The target is a putative DnaC protein, with the sequence: MDQNTQNLTINNEEEYEKDGIIYCKTCNEPRTVEIPAIGIMRCHCSCQRKENEKKMIAGKIEELRKSSLIGSRFSNATFMTTEVTSKEFGLIYNRCRRYCEVADTVLSRGIGIYLYGEKGRGKTHLTACMANQLITQLHSVLFTNFSEISQAIKNTFGKQHIELGSGKTEQELMEKLAEVEFLFIDDFGTEKVSKGNEDLWLQGKVYDIINSRYVNNRPTIFTSNYSLRELVESRGVADKTVDRIMEMTEIMKLEGVSYRKLLHQSRELPF

The starting binder is a nanobody, numbered sequentially along its chain: EVQLVESGGGLVQAGGSLRLSCVASGIELEYVTMAWYRQPPGNERDWVATIKASRIDYADSVKGRFTVSRDNAKNTLYLQMNSLEPEDTATYYCWDLLFDIWGQGTLVTVSS

Folding the sequences together gives this model.
């Protein structure tokens, strides 16, 4: 066959020819090579190799972002665009950023985060920053909450496609939740658990997911309005579930001024 | 302002025991991942052990000889070192993973 199956037509905007070899105008590297017995063929200069690598990485990131279920309101949450408005926020901000800097370590050891504090302190924004950053580092992420997980499980009984991505059986959903590198559970403990049969079923599923990630050594990142103690004492979360969360997470509190004032007032205790 | 202060280092003969302490301020050790590292003279820092809650992991070189513990009431991390060998001679550091904070270190010298 003709040795010229590749396009040897010069692009005068980006290339020049010298002594039968086509060159990149930007880096001056060859974009053709003479191969003995075959002839002149196209090859890539450094500029083209960098551009091809960028396209491949961008495609992988887009794939990971689509599978993460990060909603449109959080898709632009980045550490770079986040204003650090207080010393307390700055400490948690830096720890969340550091977590992503050591992602390989925390992934290998199954270390997650339990970020709690008063509503409206930016907890979900910070964990969204983490999720977006981990995606750019080519890690798999799933960003959800237990209300969405509960609804997705129930939908598998009715043959409906689940919001978590695939219309799969409950087993396949549970495998995805257990195996994704980083699972983000937003607003944990928001609804108080009562003693009804449906609440016991949900508590069992919550424990199963958390324990499966514990056993698989996979990190889980939580946000909550409640301390681990409050989850048990006032929100009806099972002790065994909280014990697992304690074992598998770095516990971080995002404080407000009013909470610090309350702590100082309560420090006058007798023995 | 997170601070870590190691203590308890010194000179000990081979086969002896020593207990190191790391007192923390500005963090609650119960809630974080802590590690012990050591730096032998003229060498890079080597990982010794990591503790999070009740989970403790040890480097192979110290398993069975070293024990990590934590006293939450004193906010203090301990490294109990038994059956010390000259190869254990190093400056020992405690380290916080996510604050990326190191103590100043405490020197352990094991004589033959």
């Amino acid at each position: 066959m003709d040795q010229n199956t590749q396009n040897l037509t010069i692009n005068n905007e980006e290339e020049y020819e010298k002594d039968g070899i086509i060159y990149c105008k930007t880096c001056n590297e060859p974009r053709t090579v003479e191969i003995p017995a075959i002839g002149i063929m196209r090859c890539h200069c450094s500029c083209q190799r960098k551009e091809n690598e960028k396209k491949m990485i961008a495609g992988k990131i887009e794939e990971l972002r689509k599978s993460s279920l990060i909603g449109s309101r959080f898709s632009n949450a980045t550490f770079m665009t986040t204003e650090v408005t207080s010393k307390e926020f700055g400490l948690i901000y830096n720890r969340c950023r550091r977590y992503c800097e050591v992602a390989d370590t925390v992934l290998s050891r199954g270390i997650g985060i339990y970020l709690y504090g008063e509503k409206g302190r930016g907890k979900t924004h910070l964990t969204a920053c983490m999720a977006n950053q981990l995606i750019t580092q080519l890690h798999s992420v799933l960003f959800t909450n237990f209300s969405e997980i509960s609804q997705a499980i129930k939908n598998t009984f009715g043959k409906q496609h689940i919001e978590l991505g695939s219309g799969k059986t409950e087993q396949e959903l549970m495998e995805k939740l257990a195996e994704v590198e980083f699972l983000f559970i937003d607003d944990f403990g928001t609804e108080k658990v009562s003693k009804g049969n449906e609440d016991l079923w949900l508590q069992g599923k919550v424990y199963d997911i958390i324990n499966s990630r514990y056993v698989n050594n996979r990190p889980t990142i939580f946000t909550s309005n409640y301390s681990l103690r409050e989850l048990v004492e006032s929100r009806g979360v099972a002790d065994k579930t909280v014990d697992r969360i304690m074992e598998m997470t770095e516990i971080m509190k995002l404080e407000g001024v009013s909470y610090r004032k309350l702590l100082h007032q309560s420090r006058e205790l007798p023995f | 302002e997170v601070q870590l202060v190691e203590s308890g280092g010194g000179l000990v003969q081979a086969g002896g025991s020593l207990r190191l302490s790391c007192v923390a301020s500005g963090i609650e050790l119960e809630y974080v991942t802590m590690a012990w590292y050591r730096q032998p003279p003229g060498n890079e820092r080597d990982w010794v052990a990591t503790i999070k809650a009740s989970r403790i992991d040890y480097a192979d070189s110290v398993k069975g000889r070293f024990t990590v513990s934590r006293d939450n009431a004193k906010n203090t991390l301990y490294l109990q070192m038994n059956s010390l060998e000259p190869e254990d001679t190093a400056t020992y550091y405690c380290w916080d993973l996510l604050f990326d904070i190191w103590g100043q270190g405490t020197l352990v010298t094991v004589s033959s």

Every structure and outcome described here is a computed prediction, not a laboratory measurement.

The first mutant changes the binder's Thr33 to Ser, and predicted binding drops. This CDR1 threonine hydrogen-bonds to the target's Glu250 through both backbone and side chain, whereas serine keeps only the backbone bond. Some contacts with the target's Arg109 also go. Threonine's methyl group may hold the hydroxyl in a useful orientation, and the starting design remains the running best.

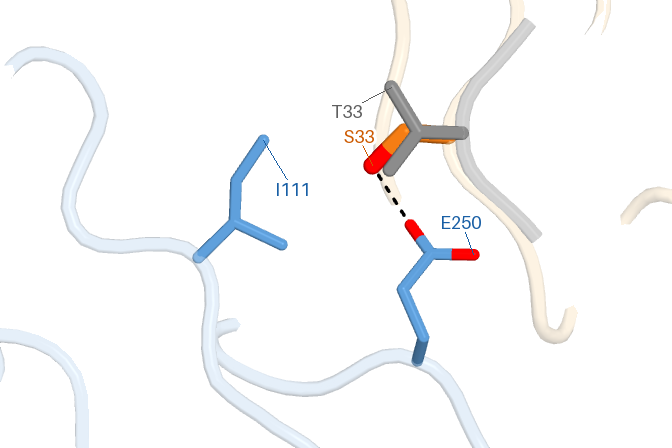
Thr33 to Ser beside the target's Ile111 and Glu250, with the old side chain in gray, the new one in orange and target residues in blue. Throughout, dashed lines are the polar contacts of just the one model drawn; the text goes by what most predictions agree on, which may be fewer bonds.

Changing Tyr31 to Asn, also in CDR1, probably leaves the binder holding the target less tightly. Tyrosine rests against the target's Met246 and Ile251 and forms a backbone-to-backbone hydrogen bond with Ile251. Asparagine still touches Ile251 but loses that bond and the Met246 contact. A small polar group seems a poor substitute for a ring on this greasy patch, even though the binder's Asp57 gains a salt bridge to the target's Arg109.

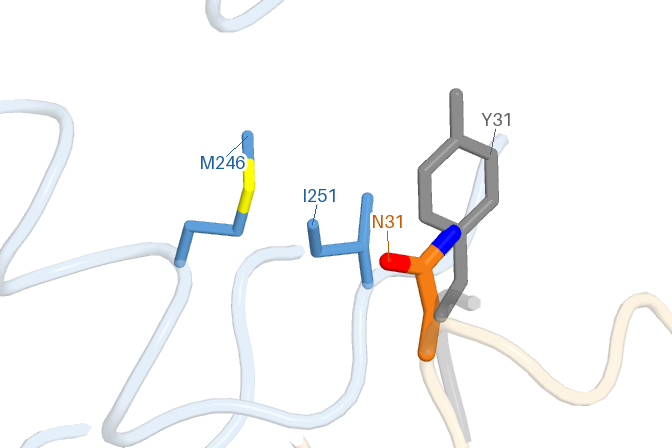
Tyr31 to Asn, with the target's Met246 and Ile251.

The Tyr31 to Asp mutant is predicted to bind far worse. The model cannot place it reliably on the target, so there are no new contacts to interpret. Aspartate presumably shares asparagine's lack of bulk and adds a charge that is costly to bury against the target's Met246 and Ile251.

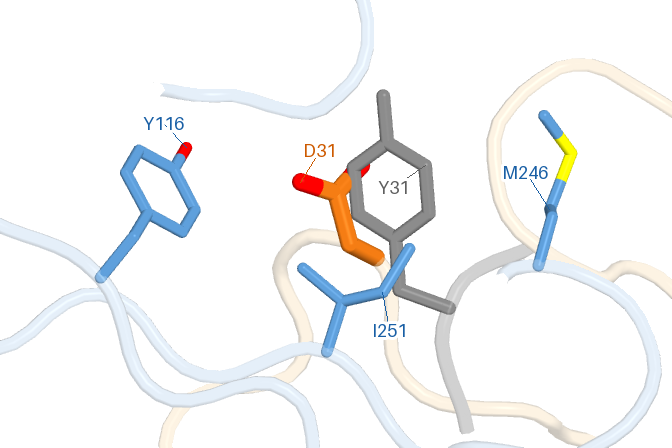
Tyr31 to Asp, with the target's Tyr116, Met246 and Ile251.

With Leu98 to Glu in CDR3, modelled binding falls sharply. The leucine nestles against the target's Arg98, Tyr99 and Glu250, while the mutant finds no dependable binding mode. A nearby arginine might seem to invite an acid, but glutamate gives up hydrophobic surface and would also sit close to the target's negative Glu250.

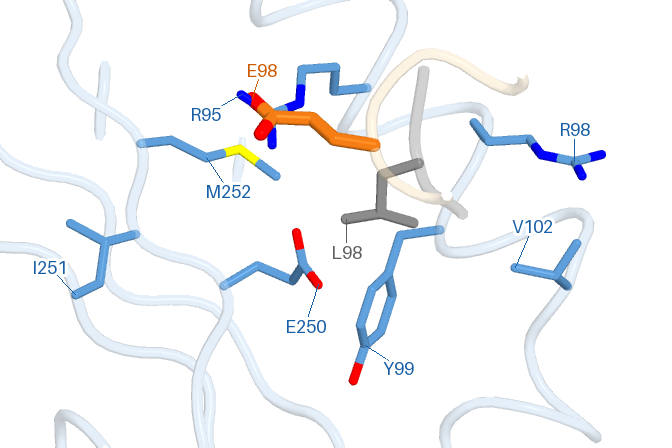
Leu98 to Glu, laid onto the earlier design's pose, with target residues including Arg95, Arg98, Tyr99 and Glu250.

Replacing the neighbouring Leu97 with Gln is expected to weaken binding greatly. Leucine's contact is a backbone hydrogen bond to the target's Arg98, and the mutant's position on the target is uncertain. Glutamine has the same backbone, so that contact alone does not explain the loss.

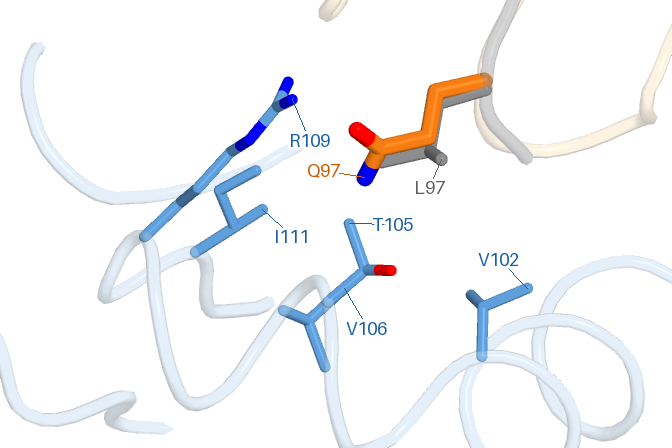
Leu97 to Gln, laid onto the earlier design's pose, with the target's Val102, Thr105, Val106, Arg109 and Ile111.

The Leu97 to Tyr mutant binds far worse in the prediction. The binder docks differently: the bond to the target's Arg98 disappears, and tyrosine instead makes a backbone hydrogen bond to the target's Arg109 and leans on Ile111. Together with the glutamine result, this suggests that the original arrangement needs a nonpolar side chain of about leucine's size.

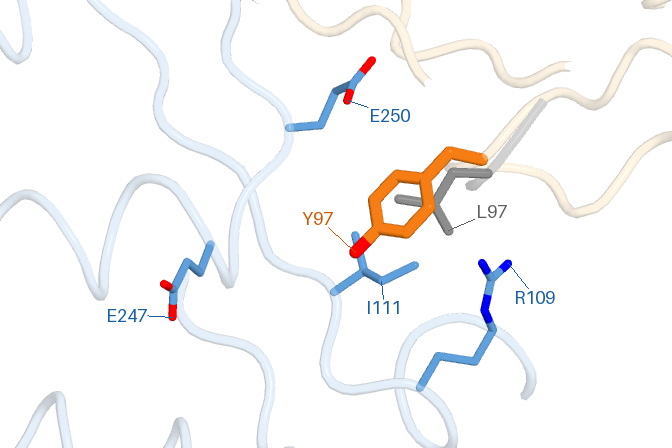
Leu97 to Tyr, with the old binder laid onto the new pose, beside the target's Arg109, Ile111, Glu247 and Glu250.

On changing Leu98 to Phe, computed binding drops steeply. No reliable complex emerges to replace leucine's fit against the target's Arg98, Tyr99 and Glu250. Phenylalanine is hydrophobic too, so its larger, flat ring is the likely difficulty.

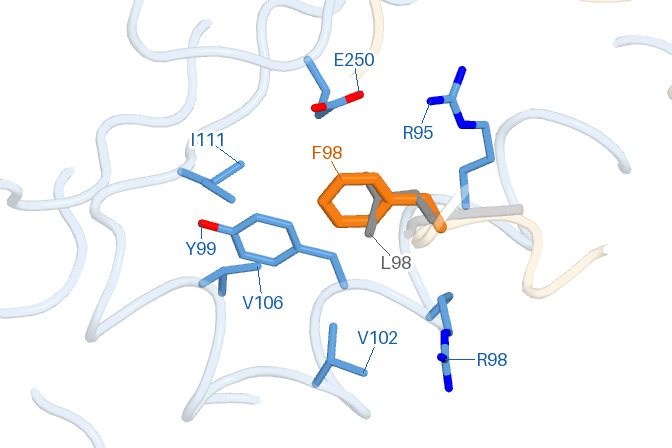
Leu98 to Phe, with target residues including Arg98, Tyr99, Val102 and Glu250.

Exchanging the binder's Trp95 for Glu probably makes binding much weaker. This CDR3 tryptophan only grazes the target's Arg98, yet the mutant cannot be docked with confidence. So light a contact hardly accounts for the result, and the ring may instead support the loop's shape.

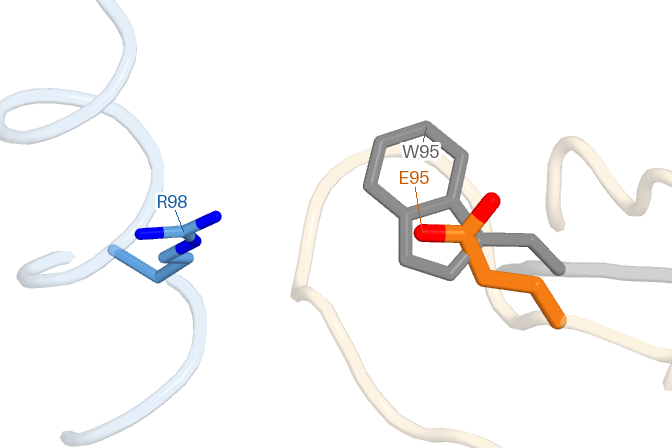
Trp95 to Glu, with the target's Arg98.

The Ala53 to Glu mutant, in CDR2, is a far poorer binder by prediction. Alanine lies against the target's Glu247, and with glutamate the model settles on no trustworthy placement. A longer, negative side chain could both crowd and repel that acidic neighbour.

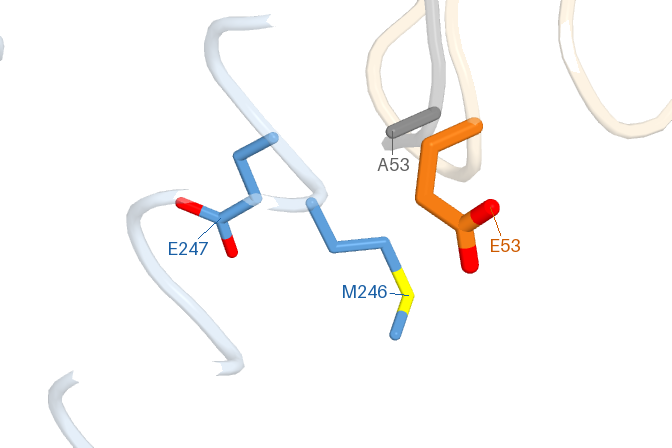
Ala53 to Glu, with the target's Met246 and Glu247.

With Thr50 to Ala, predicted binding holds steady. This CDR2 threonine hydrogen-bonds to the target's Arg109 and presses against it, while alanine scarcely reaches it. Those contacts apparently add little, perhaps because water satisfies the arginine equally well. With no gain, the running best keeps Thr50.

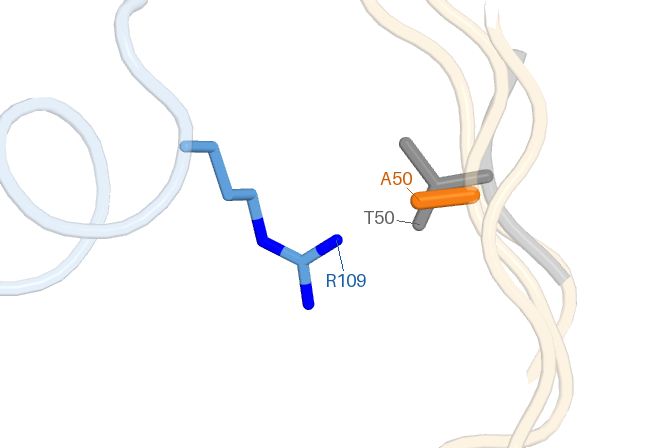
Thr50 to Ala, with the target's Arg109.

Changing Ala53 to Pro likely leaves the binder gripping the target far less tightly. Alanine's contact with the target's Glu247 again gives way to an uncertain complex. Proline is uncharged, but it restricts the backbone and removes an amide hydrogen, which may distort CDR2. Both replacements here suggest little tolerance for added bulk or altered geometry.

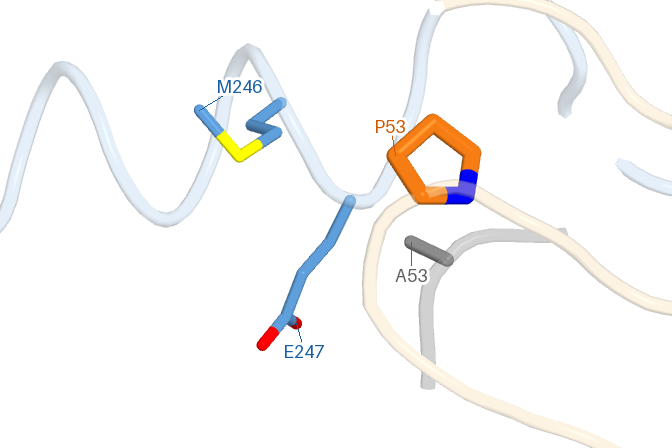
Ala53 to Pro, with the target's Met246 and Glu247.

The Leu98 to Ile mutant is predicted to bind worse. Isoleucine keeps the contact with the target's Glu250 but loses those with its Arg98 and Tyr99, and the binder's Glu30 and Tyr31 let go of the target's Met246. Isoleucine matches leucine in volume but branches closer to the backbone, so this site appears to select for shape as well as hydrophobicity.

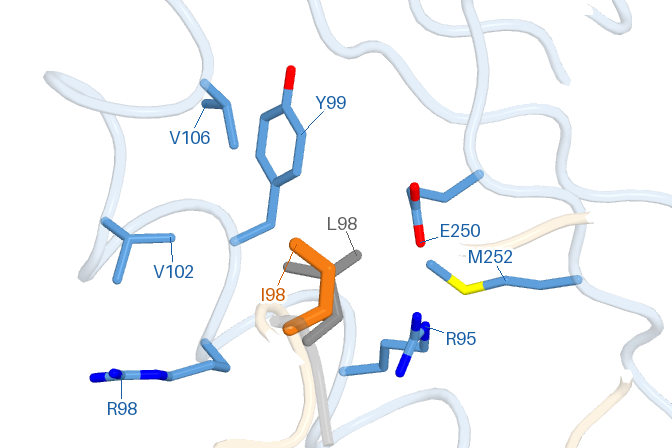
Leu98 to Ile, with target residues including Arg98, Tyr99 and Glu250.

With Asp100 to Ile in CDR3, modelled binding declines. Aspartate lies against the target's Arg98 and forms a salt bridge with it, whereas isoleucine merely brushes that arginine and the target's Val102. The binder shifts, gaining a salt bridge from its Asp96 to the target's Arg95 but losing CDR2 hydrogen bonds to the target's Arg109 and Glu247. The original charge pair probably helps anchor the binder.

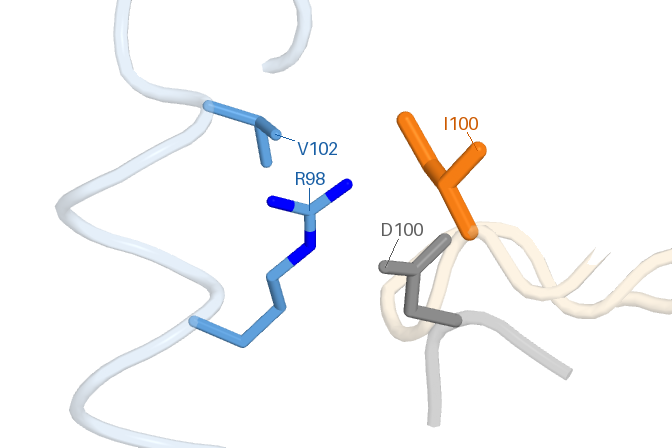
Asp100 to Ile, with the target's Arg98 and Val102.

Replacing Arg55 with Lys in CDR2 is expected to tighten binding greatly. Arginine hydrogen-bonds to the target's Asn217 and to the backbone of its Arg109, and lysine keeps only the Asn217 bond. Meanwhile the binder's Asp57 forms a salt bridge with that Arg109, and its Lys52 settles against the target's Glu250. Removing arginine's broad charged head may let these neighbours fit better, although the same bridge did not rescue the Asn31 mutant. The Lys55 design becomes the running best.

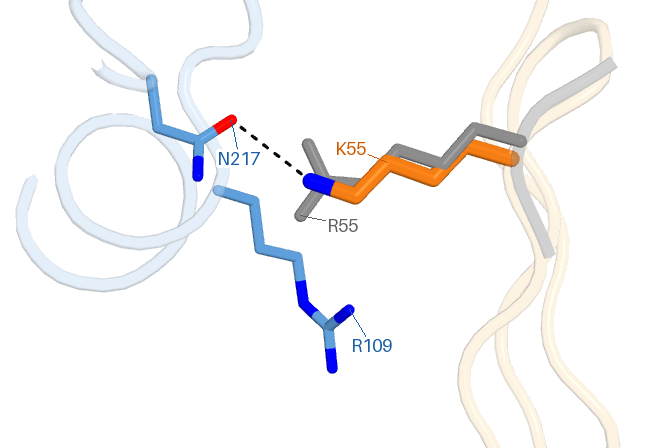
Arg55 to Lys, with the target's Arg109 and Asn217.

The Lys52 to Phe mutant, built on that design, binds better in the prediction. This CDR2 lysine hydrogen-bonds to the backbone of the target's Met246 and Thr249 and rests on Thr249 and Glu250. Phenylalanine gives up those bonds and lies against the target's Ile111, Met248 and Thr249. Covering this nonpolar surface seems worth more than bonds that require taking a charged group out of water. The running best now carries Phe52 and Lys55.

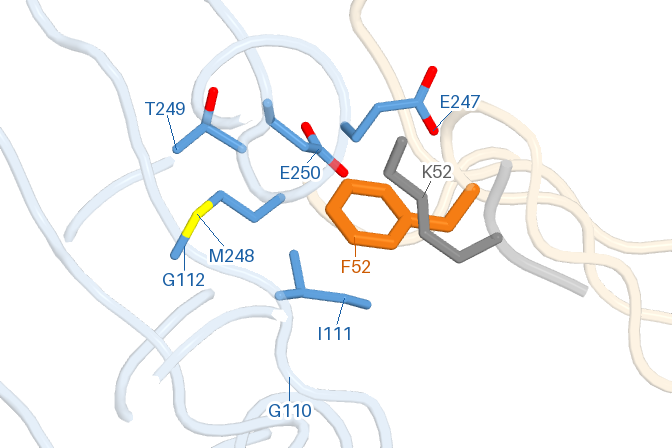
Lys52 to Phe, with target residues including Ile111, Met248, Thr249 and Glu250.

With Phe52 to Val, computed binding falls a long way. Valine touches the target's Ile111 but no longer reaches Met248 or Thr249. The binder shifts, and its Ser54 stops hydrogen-bonding to the target's Glu247, a loss that new contacts from the binder's Val32 and Asp96 do not appear to offset. The site seems to need the ring's reach as well as its nonpolar character, so Phe52 stays.

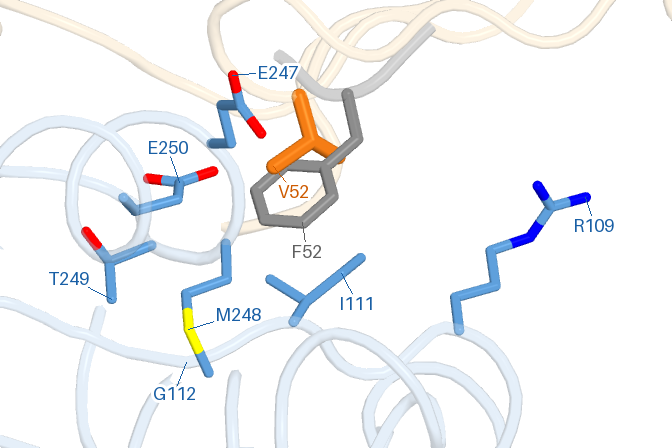
Phe52 to Val, with target residues including Ile111, Glu247, Met248 and Thr249.

Changing Lys55 to Ser probably leaves the binder holding the target about as tightly. Lysine's hydrogen bond to the target's Asn217 goes, and serine makes no lasting contact. This suggests that the earlier gain owes more to removing arginine than to anything lysine supplies. The running best keeps Lys55.

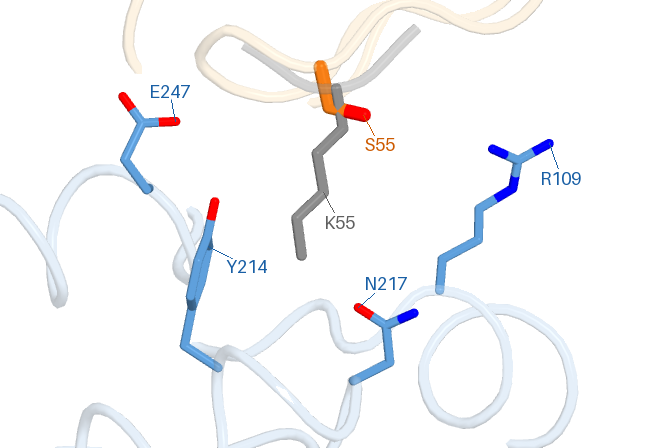
Lys55 to Ser, with the target's Arg109, Tyr214, Asn217 and Glu247.

The best design overall carries Arg55 to Lys and Lys52 to Phe, and it is predicted to bind far better than the start, with a confidently modelled interface. Its sequence is: EVQLVESGGGLVQAGGSLRLSCVASGIELEYVTMAWYRQPPGNERDWVATIFASKIDYADSVKGRFTVSRDNAKNTLYLQMNSLEPEDTATYYCWDLLFDIWGQGTLVTVSS

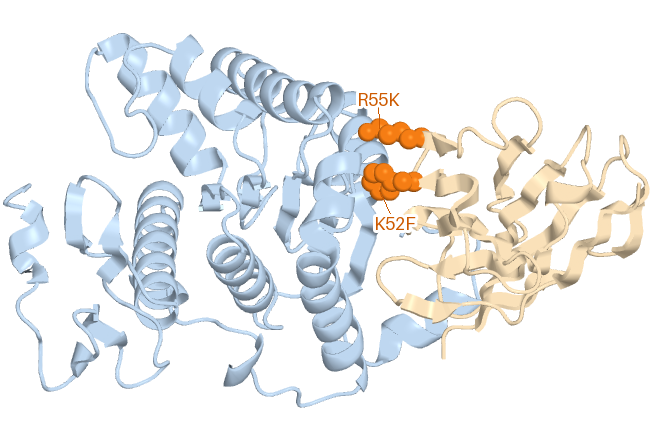
The whole final complex, with the target in pale blue, the binder in pale orange and the side chains that differ from the start as orange spheres.

The predictions favor a binder that fits this target closely with all three loops. In CDR1, they favor Tyr31 lying along the target's Ile251 and pairing with its backbone, and Thr33 hydrogen-bonding to the target's Glu250. In CDR2, they favor a large aromatic side chain at position 52 over the target's Ile111, Met248 and Thr249, followed by a small Ala53 against the target's Glu247. The binder's Ser54 also bonds to that glutamate and its Asp57 pairs with the target's Arg109, though neither is tested directly. Position 55 does well with lysine or serine, and position 50 accepts threonine or alanine.

In CDR3, the predictions favor keeping Trp95, leucine at both 97 and 98, and an acidic Asp100 facing the target's Arg98. The binder's Leu98 and untested Phe99 supply nonpolar contact with the target's helix around Arg95. The changes to avoid are small polar or acidic residues at binder position 31, serine at 33, valine at 52, glutamate or proline at 53, and arginine at 55. The predictions also argue against glutamate at 95, a polar, aromatic or differently branched substitute for the CDR3 leucines, and loss of the charge at 100.